# Shaping a minibinder against coenzyme PQQ synthesis protein D

The target was coenzyme PQQ synthesis protein D from Desulfocurvibacter africanus, or possibly one domain of it. Its site combined an exposed strand edge with hydrophobic patches on either side. Nothing was tested at the bench: all structures and effects on binding were model predictions.

Target sequence: MRLSKRNTVTHPQLSRKEALAYKPVISREVMTERTEAGLVRILYPIAIKPWLAGLAKRLSLKDQKSMLRTLELDAMGSTVWDWLDGHNTVHGLATKLAEHYGLHEREAEVSMSAFLRELGRRGIIGLAR

Starting 63-residue binder: GVFKFKYVEYPGGFKSDEEFKKAAKELLKKAEKNPEAAFELILLFANNEDEEEAKKIYEKFFA

Folding the sequences together gives this model.
């Protein structure tokens, strides 16, 4: 009788592998422009705070346009922005980053995941399967 | 440590602190006679993560 199945139990790598398989997609709610140096600026909407929404209603003001913020990326982030086509996985993007800039694969993976998380937190990207 | 992407963030679609300050100054001039301008001024500071200043403006024009 064998008990050699211990390694068939789910490992963190399998869960990590699944998380890395998502494909970032740029939100249709954002607008972009480029600086003279070629850096990407992303204009994205933010939600009005509840106490300000209450004030607008009290003043009988019409609905305000979505409030905007501008996120200006550095050169590396601007390069990655051009790769966000909805077809590259997070893993694939990290591999491209490592090859493009001569980075260690693990460092590129950690940095890419953190960057994409920050874009996701702002609603600039979503993740597709 | 690990390499980090760098970026800069601006409120209201502005490209510099000078643009922000100019917009705030123009809204302040209108705020005495225009409640919508006063509200937009509050929004401008709240979106710049300056909640304290936004509340001061509220107290000045609406309290």
């Amino acid at each position: 009788m064998r008990l050699s199945k211990r390694n068939t139990v789910t490992h963190p790598q399998l869960s990590r592998k699944e998380a890395l398989a998502y494909k970032p997609v740029i939100s249709r709610e954002v607008m972009t422009e480029r600086t003279e140096a070629g850096l990407v600026r992303i204009l994205y909407p933010i939600a009005i705070k509840p106490w300000l929404a209450g004030l607008a209603k009290r003043l009988s003001l019409k609905d305000q346009k979505s409030m905007l913020r501008t996120l200006e990326l550095d050169a590396m982030g601007s390069t990655v922005w051009d790769w966000l086509d909805g077809h590259n996985t997070v893993h694939g993007l990290a591999t491209k980053l490592a090859e493009h800039y001569g980075l260690h694969e693990r460092e590129a993976e950690v940095s890419m995941s953190a960057f994409l998380r920050e874009l996701g937190r702002r609603g600039i990207i979503g993740l597709a399967r | 440590g690990v390499f980090k992407f760098k970026y800069v963030e601006y409120p209201g679609g502005f490209k510099s602190d000078e643009e922000f300050k100019k917009a705030a100054k123009e809204l302040l001039k209108k705020a005495e006679k225009n409640p919508e301008a006063a509200f937009e001024l509050i929004l401008l500071f709240a979106n710049n993560e300056d909640e304290e200043e936004a509340k001061k403006i509220y107290e000045k024009f609406f309290a």

The binder's first strand paired with the target backbone from Leu68 to Asp74. On one side, binder Phe5 nestled among target Met76, Val80, Leu97 and Phe115. On the other, the binder's second and third helices covered target Trp51, Leu52, Leu55 and Leu59. Each candidate was compared with the working design, the best found up to that point.

## The hydrophobic patches and their borders

The first candidate combined p.Phe3Leu, p.Glu36Lys and p.Phe62Asn, and ranked worse. In the N-terminal loop, Leu3 kept target Met76 and added Leu103, while Lys36 in the second helix still lay against target Leu61. In the third helix, however, Asn62 lost the phenylalanine's contacts with target Leu55 and Leu59. Uncovering those leucines was a plausible cost.

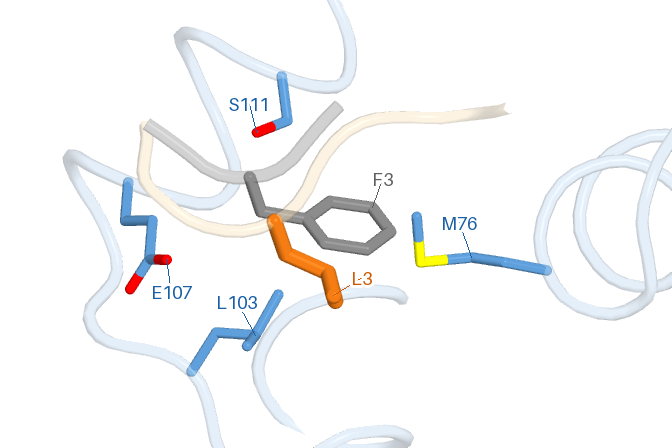
The p.Phe3Leu change beside target Met76, Leu103, Glu107 and Ser111, with the old side chain gray, the new one orange and target residues blue. Only one of the repeated predictions is pictured each time, with dashes for its possible hydrogen bonds; some don't hold up in repeat predictions, and the text doesn't count them.

For p.Glu51Arg with p.Ala54Asn, the predicted effect was negative. Both original third-helix residues had touched target Trp51, and Glu51 had formed a salt bridge with target Lys49. The candidate could not be placed reliably, but arginine would have brought a like charge toward that lysine.

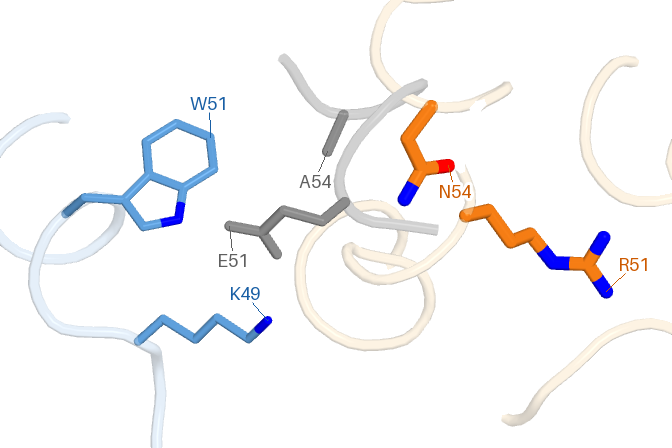
The p.Glu51Arg and p.Ala54Asn changes, overlaid on the earlier pose, near target Lys49 and Trp51.

Together, p.Phe5Ser, p.Asn47Met and p.Glu49Trp also ranked worse, and their binding geometry was uncertain. Binder Asn47 had rested on target Met67, and loop residue Glu49 had only grazed target Arg69. Serine seemed the likeliest liability, being too small and polar to fill the pocket that Phe5 had occupied.

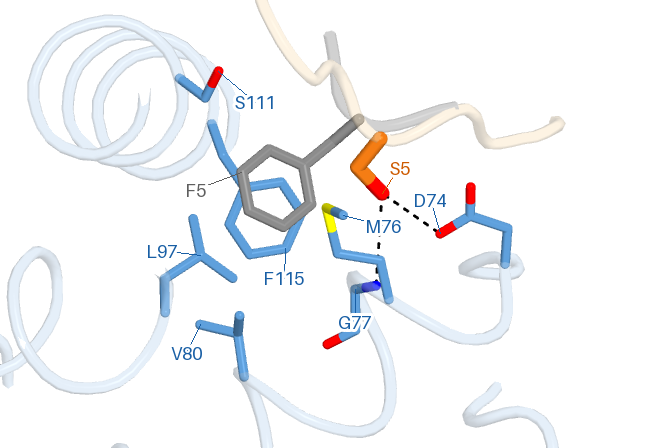
The p.Phe5Ser change amid target Met76, Val80, Leu97 and Phe115.

A candidate carrying p.Tyr10Asp, p.Ala54Phe and p.Phe62Leu ranked far worse. With no dependable pose, any explanation was tentative. Aspartate suits strands poorly and might have disturbed binder position 10's backbone bond to target Thr70. The other changes added bulk beside target Trp51 and removed it beside Leu55 and Leu59.

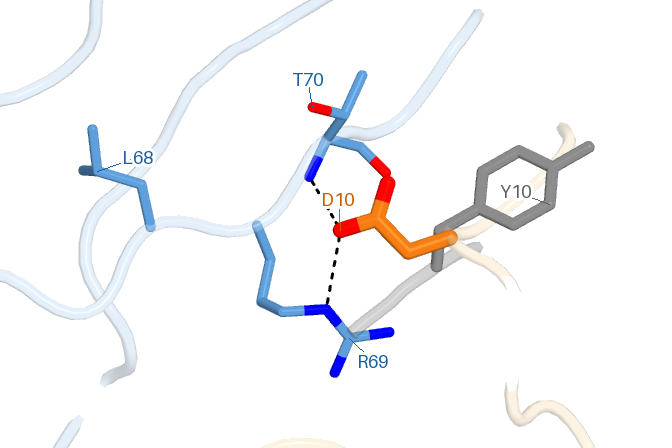
The p.Tyr10Asp change opposite target Leu68, Arg69 and Thr70.

The pairing of p.Tyr10Asn and p.Phe39Asn had a strongly negative predicted effect, again without a trustworthy pose. From the second helix, binder Phe39 had packed against target Leu52, Leu55, Ala56, Leu59 and Leu61. A small amide would be a poor match for this oily surface, and could also have weakened the strand at position 10. The starting sequence remained the working design.

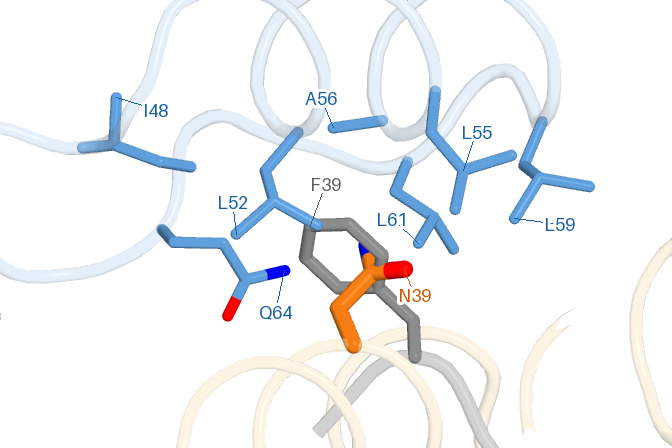
The p.Phe39Asn change, overlaid on the earlier pose, among target Leu52, Leu55, Ala56, Leu59 and Leu61.

## The strand and its flanking loops

On its own, p.Gly12Ala ranked better and entered the working design. In the loop after the binder's strand, glycine had offered only a backbone hydrogen bond to target Leu68. Alanine kept that bond and added packing against target Leu68 and Arg69. Its methyl group probably filled a small gap, and may also have made the loop less flexible.

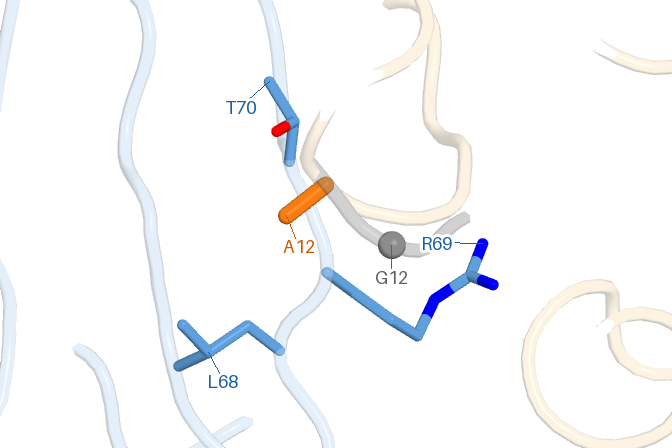
The p.Gly12Ala change beside target Leu68, Arg69 and Thr70.

The predicted effect of p.Val8Thr with p.Ala46Asp was positive, and both were carried forward. Threonine, branched like valine and comfortable in strands, preserved the backbone bond to target Glu72. In the second helix, Ala46 had scarcely reached the target, whereas Asp46 packed against target Lys49 and Leu52 and formed a salt bridge with the lysine. That charge pair was the more evident gain, although neither change was tried alone.

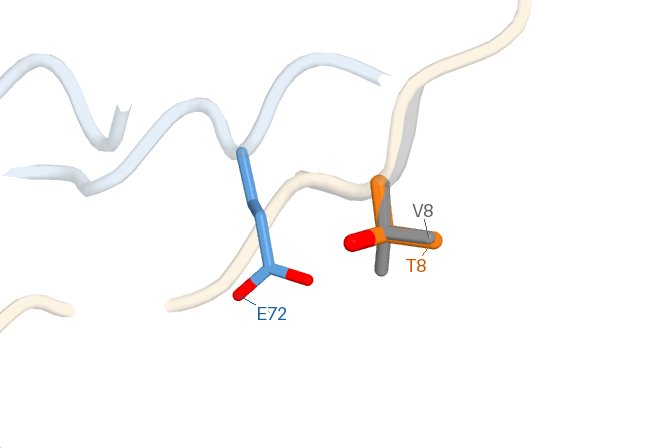
The p.Val8Thr change opposite target Glu72.

Next came p.Phe3Tyr with p.Glu9Arg, which ranked worse. Tyr3 gained a hydrogen bond to target Asp74 but gave up packing on Tyr101, Leu103 and Glu107. In the strand, Glu9 had bonded to target Tyr44 and formed salt bridges with Arg69 and Arg122. Arg9 lost all of these, probably repelled by the arginines, and binder Ala12 lost its backbone bond too.

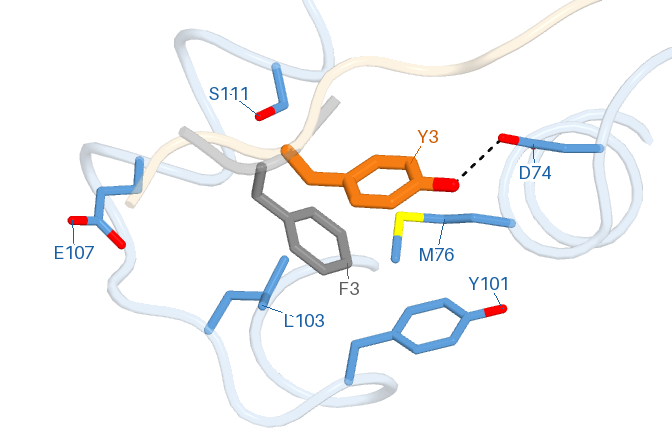
The p.Phe3Tyr change near target Asp74, Met76, Tyr101, Leu103 and Glu107.

Introducing p.Phe5Tyr and p.Asp46Gln had a negative predicted effect. Tyr5 stayed at the pocket but no longer contacted target Leu97 or Met112, suggesting that its hydroxyl fitted poorly in nonpolar surroundings. Gln46 found a hydrogen bond to the backbone of target Ala47 but, being neutral, forfeited the Lys49 salt bridge.

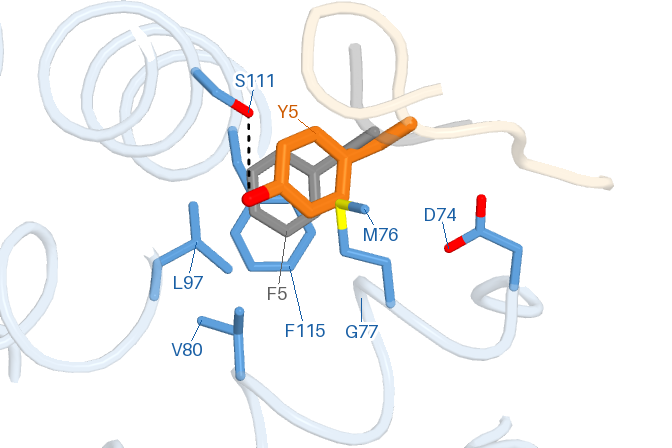
The p.Phe5Tyr change amid target Met76, Val80, Leu97 and Phe115.

## Polar contacts around the rim

The candidate with p.Asn47Leu, p.Glu49Asp and p.Glu51Asp ranked below the working design. Leu47 packed more widely but could not reproduce asparagine's hydrogen bond to the backbone of target Leu68. Binder Glu49 had by then formed a salt bridge with target Arg69, which the shorter Asp49 lost here. Asp51 traded a hydrogen bond to target Trp51 for a salt bridge with Lys49, which apparently did not compensate.

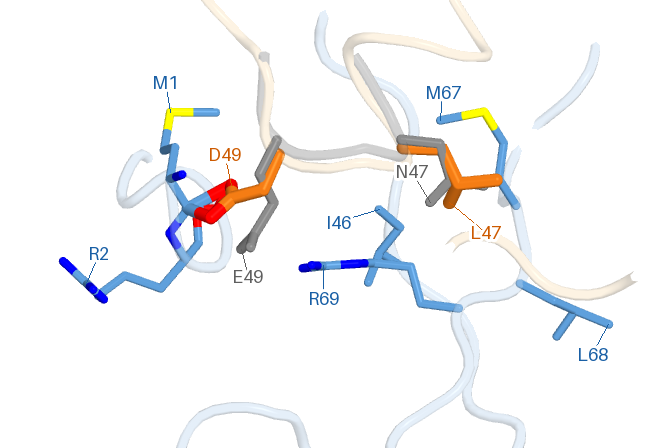
The p.Asn47Leu and p.Glu49Asp changes near target Ile46, Met67, Leu68 and Arg69.

With p.Lys4Tyr, p.Thr8Asn and p.Lys55Asp, the ranking fell sharply. Binder position 4 remained marginal to the interface, and Asn8 kept the backbone bond to target Glu72. Asp55, in the third helix, lost the lysine's packing against target Trp51. Asparagine's weak preference for strands might have contributed, but the contacts hardly accounted for so large a drop.

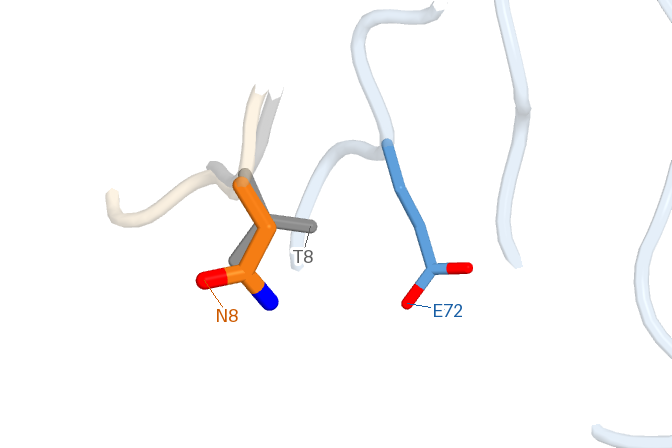
The p.Thr8Asn change opposite target Glu72.

Shortening two acidic side chains through p.Glu36Asp and p.Glu49Asp ranked far worse. Asp49 retained the salt bridge to target Arg69 this time, though not the packing, and Asp36 only brushed target Leu61. Binder Phe39, Tyr58 and Phe62 each lost a hydrophobic contact as well. Aspartate favors helices less than glutamate does, so the change at position 36 may have unsettled the helical face.

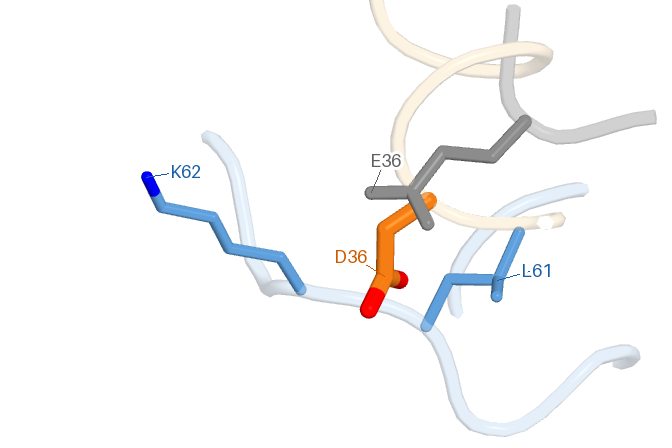
The p.Glu36Asp change near target Leu61 and Lys62.

The predicted effect of p.Lys4Phe, p.Glu9Lys and p.Ile42Phe was strongly negative, and no convincing pose emerged. Binder Lys4 and second-helix Ile42 had touched the target only lightly, so the rings might have crowded their surroundings. Lys9, like the arginine tried earlier, would have put a positive charge beside target Arg69 and Arg122.

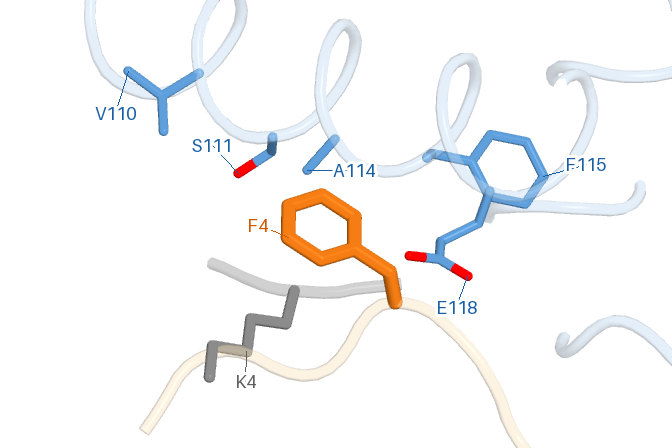
The p.Lys4Phe change, overlaid on the earlier pose, near target Val110, Ser111, Ala114, Phe115 and Glu118.

## The strand's end and the leucine patch

The single change p.Ala12Trp ranked far worse. Tryptophan kept the backbone bond to target Leu68 but packed on Met67 in place of Leu68 and Arg69. Contacts also disappeared at binder positions 3 and 10. Since alanine had outranked both glycine and tryptophan, this spot seemed to have room for only a small side chain.

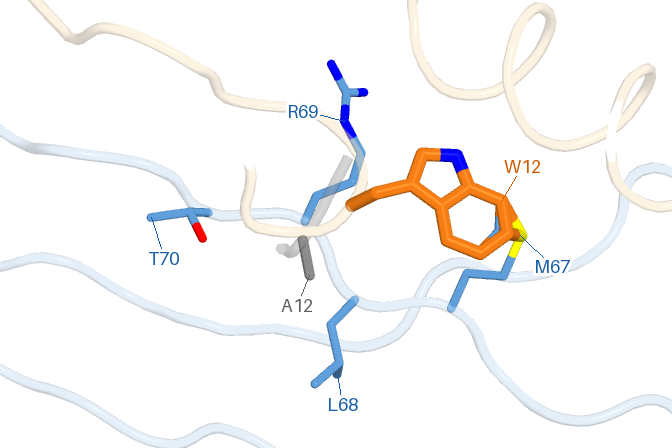
The p.Ala12Trp change beside target Met67, Leu68, Arg69 and Thr70.

Two second-helix changes, p.Phe39Met and p.Leu43Met, produced a large negative predicted effect. Met39 touched the same target residues as the phenylalanine, while Met43 kept target Met67 but lost Leu52. Such modest differences explained little, though flexible methionines may have filled the patch less snugly than a ring and a branched chain.

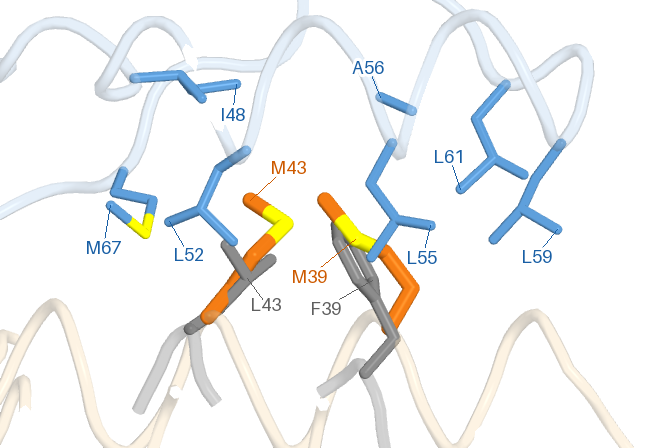
The p.Phe39Met and p.Leu43Met changes near target Leu52, Leu55, Leu59, Leu61 and Met67.

The combination of p.Phe3Asn, p.Tyr10Arg and p.Phe39Tyr ranked better and became the working design. Tyr39 preserved the ring's packing and added a hydrogen bond to the backbone of target Leu52. Asn3 left its former partners for target Ala114, while neighboring binder Lys4 gained packing on target Leu103 and a salt bridge with Glu107. Arg10 kept the backbone bond to target Thr70 but lost a hydrogen bond to Arg41, and binder Glu9 lost its salt bridge with Arg69. The gains apparently outweighed the losses, but no single change could be credited.

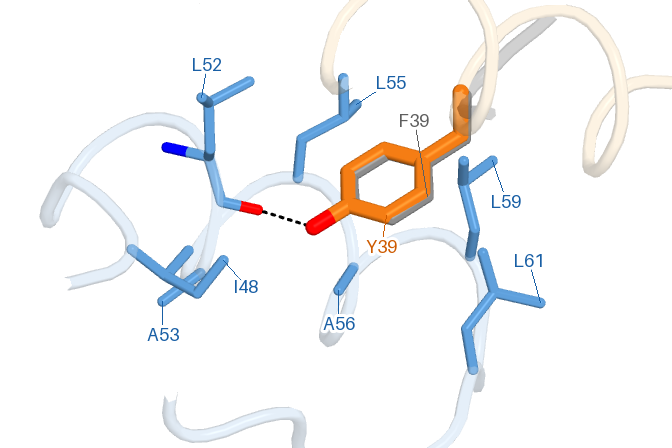
The p.Phe39Tyr change among target Leu52, Leu55, Ala56, Leu59 and Leu61.

## The interface as a whole

That candidate was the best overall, ranking far better than the start with a confidently predicted interface. It carried p.Phe3Asn, p.Val8Thr, p.Tyr10Arg, p.Gly12Ala, p.Phe39Tyr and p.Ala46Asp.

Final binder: GVNKFKYTERPAGFKSDEEFKKAAKELLKKAEKNPEAAYELILLFDNNEDEEEAKKIYEKFFA

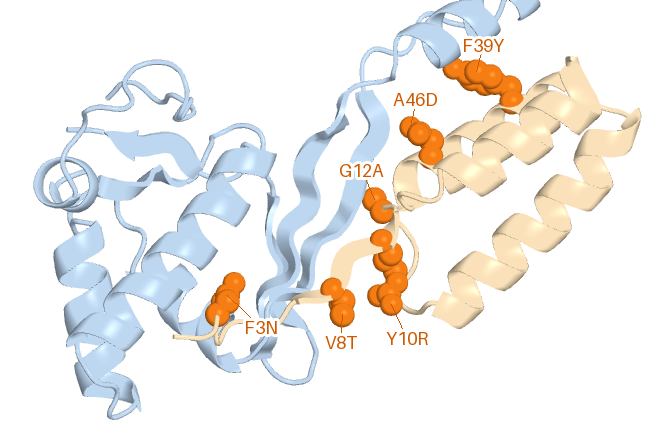
The whole final complex, with the target pale blue, the binder pale orange and side chains that differ from the start as orange spheres.

The predictions favored a binder strand paired along target Leu68 to Asp74, with strand-compatible residues at binder positions 8 and 10 and a small alanine at 12, the only position tested in isolation. They favored phenylalanine at binder position 5 in the Met76 pocket and an aromatic ring at 39 on the leucine patch, supported by binder Leu43, Tyr58 and Phe62. Around these anchors, they favored acidic binder residues at 9, 46 and 49, facing target Arg122, Lys49 and Arg69 respectively, and a hydrogen-bonding asparagine at 47.

Bulk at binder position 12 was clearly disfavored. On the weaker evidence of combined changes, so were positive charges at 9 and 51, small polar residues at 5, 39 and 62, methionines at 39 and 43, and shortened glutamates at 36 and 49.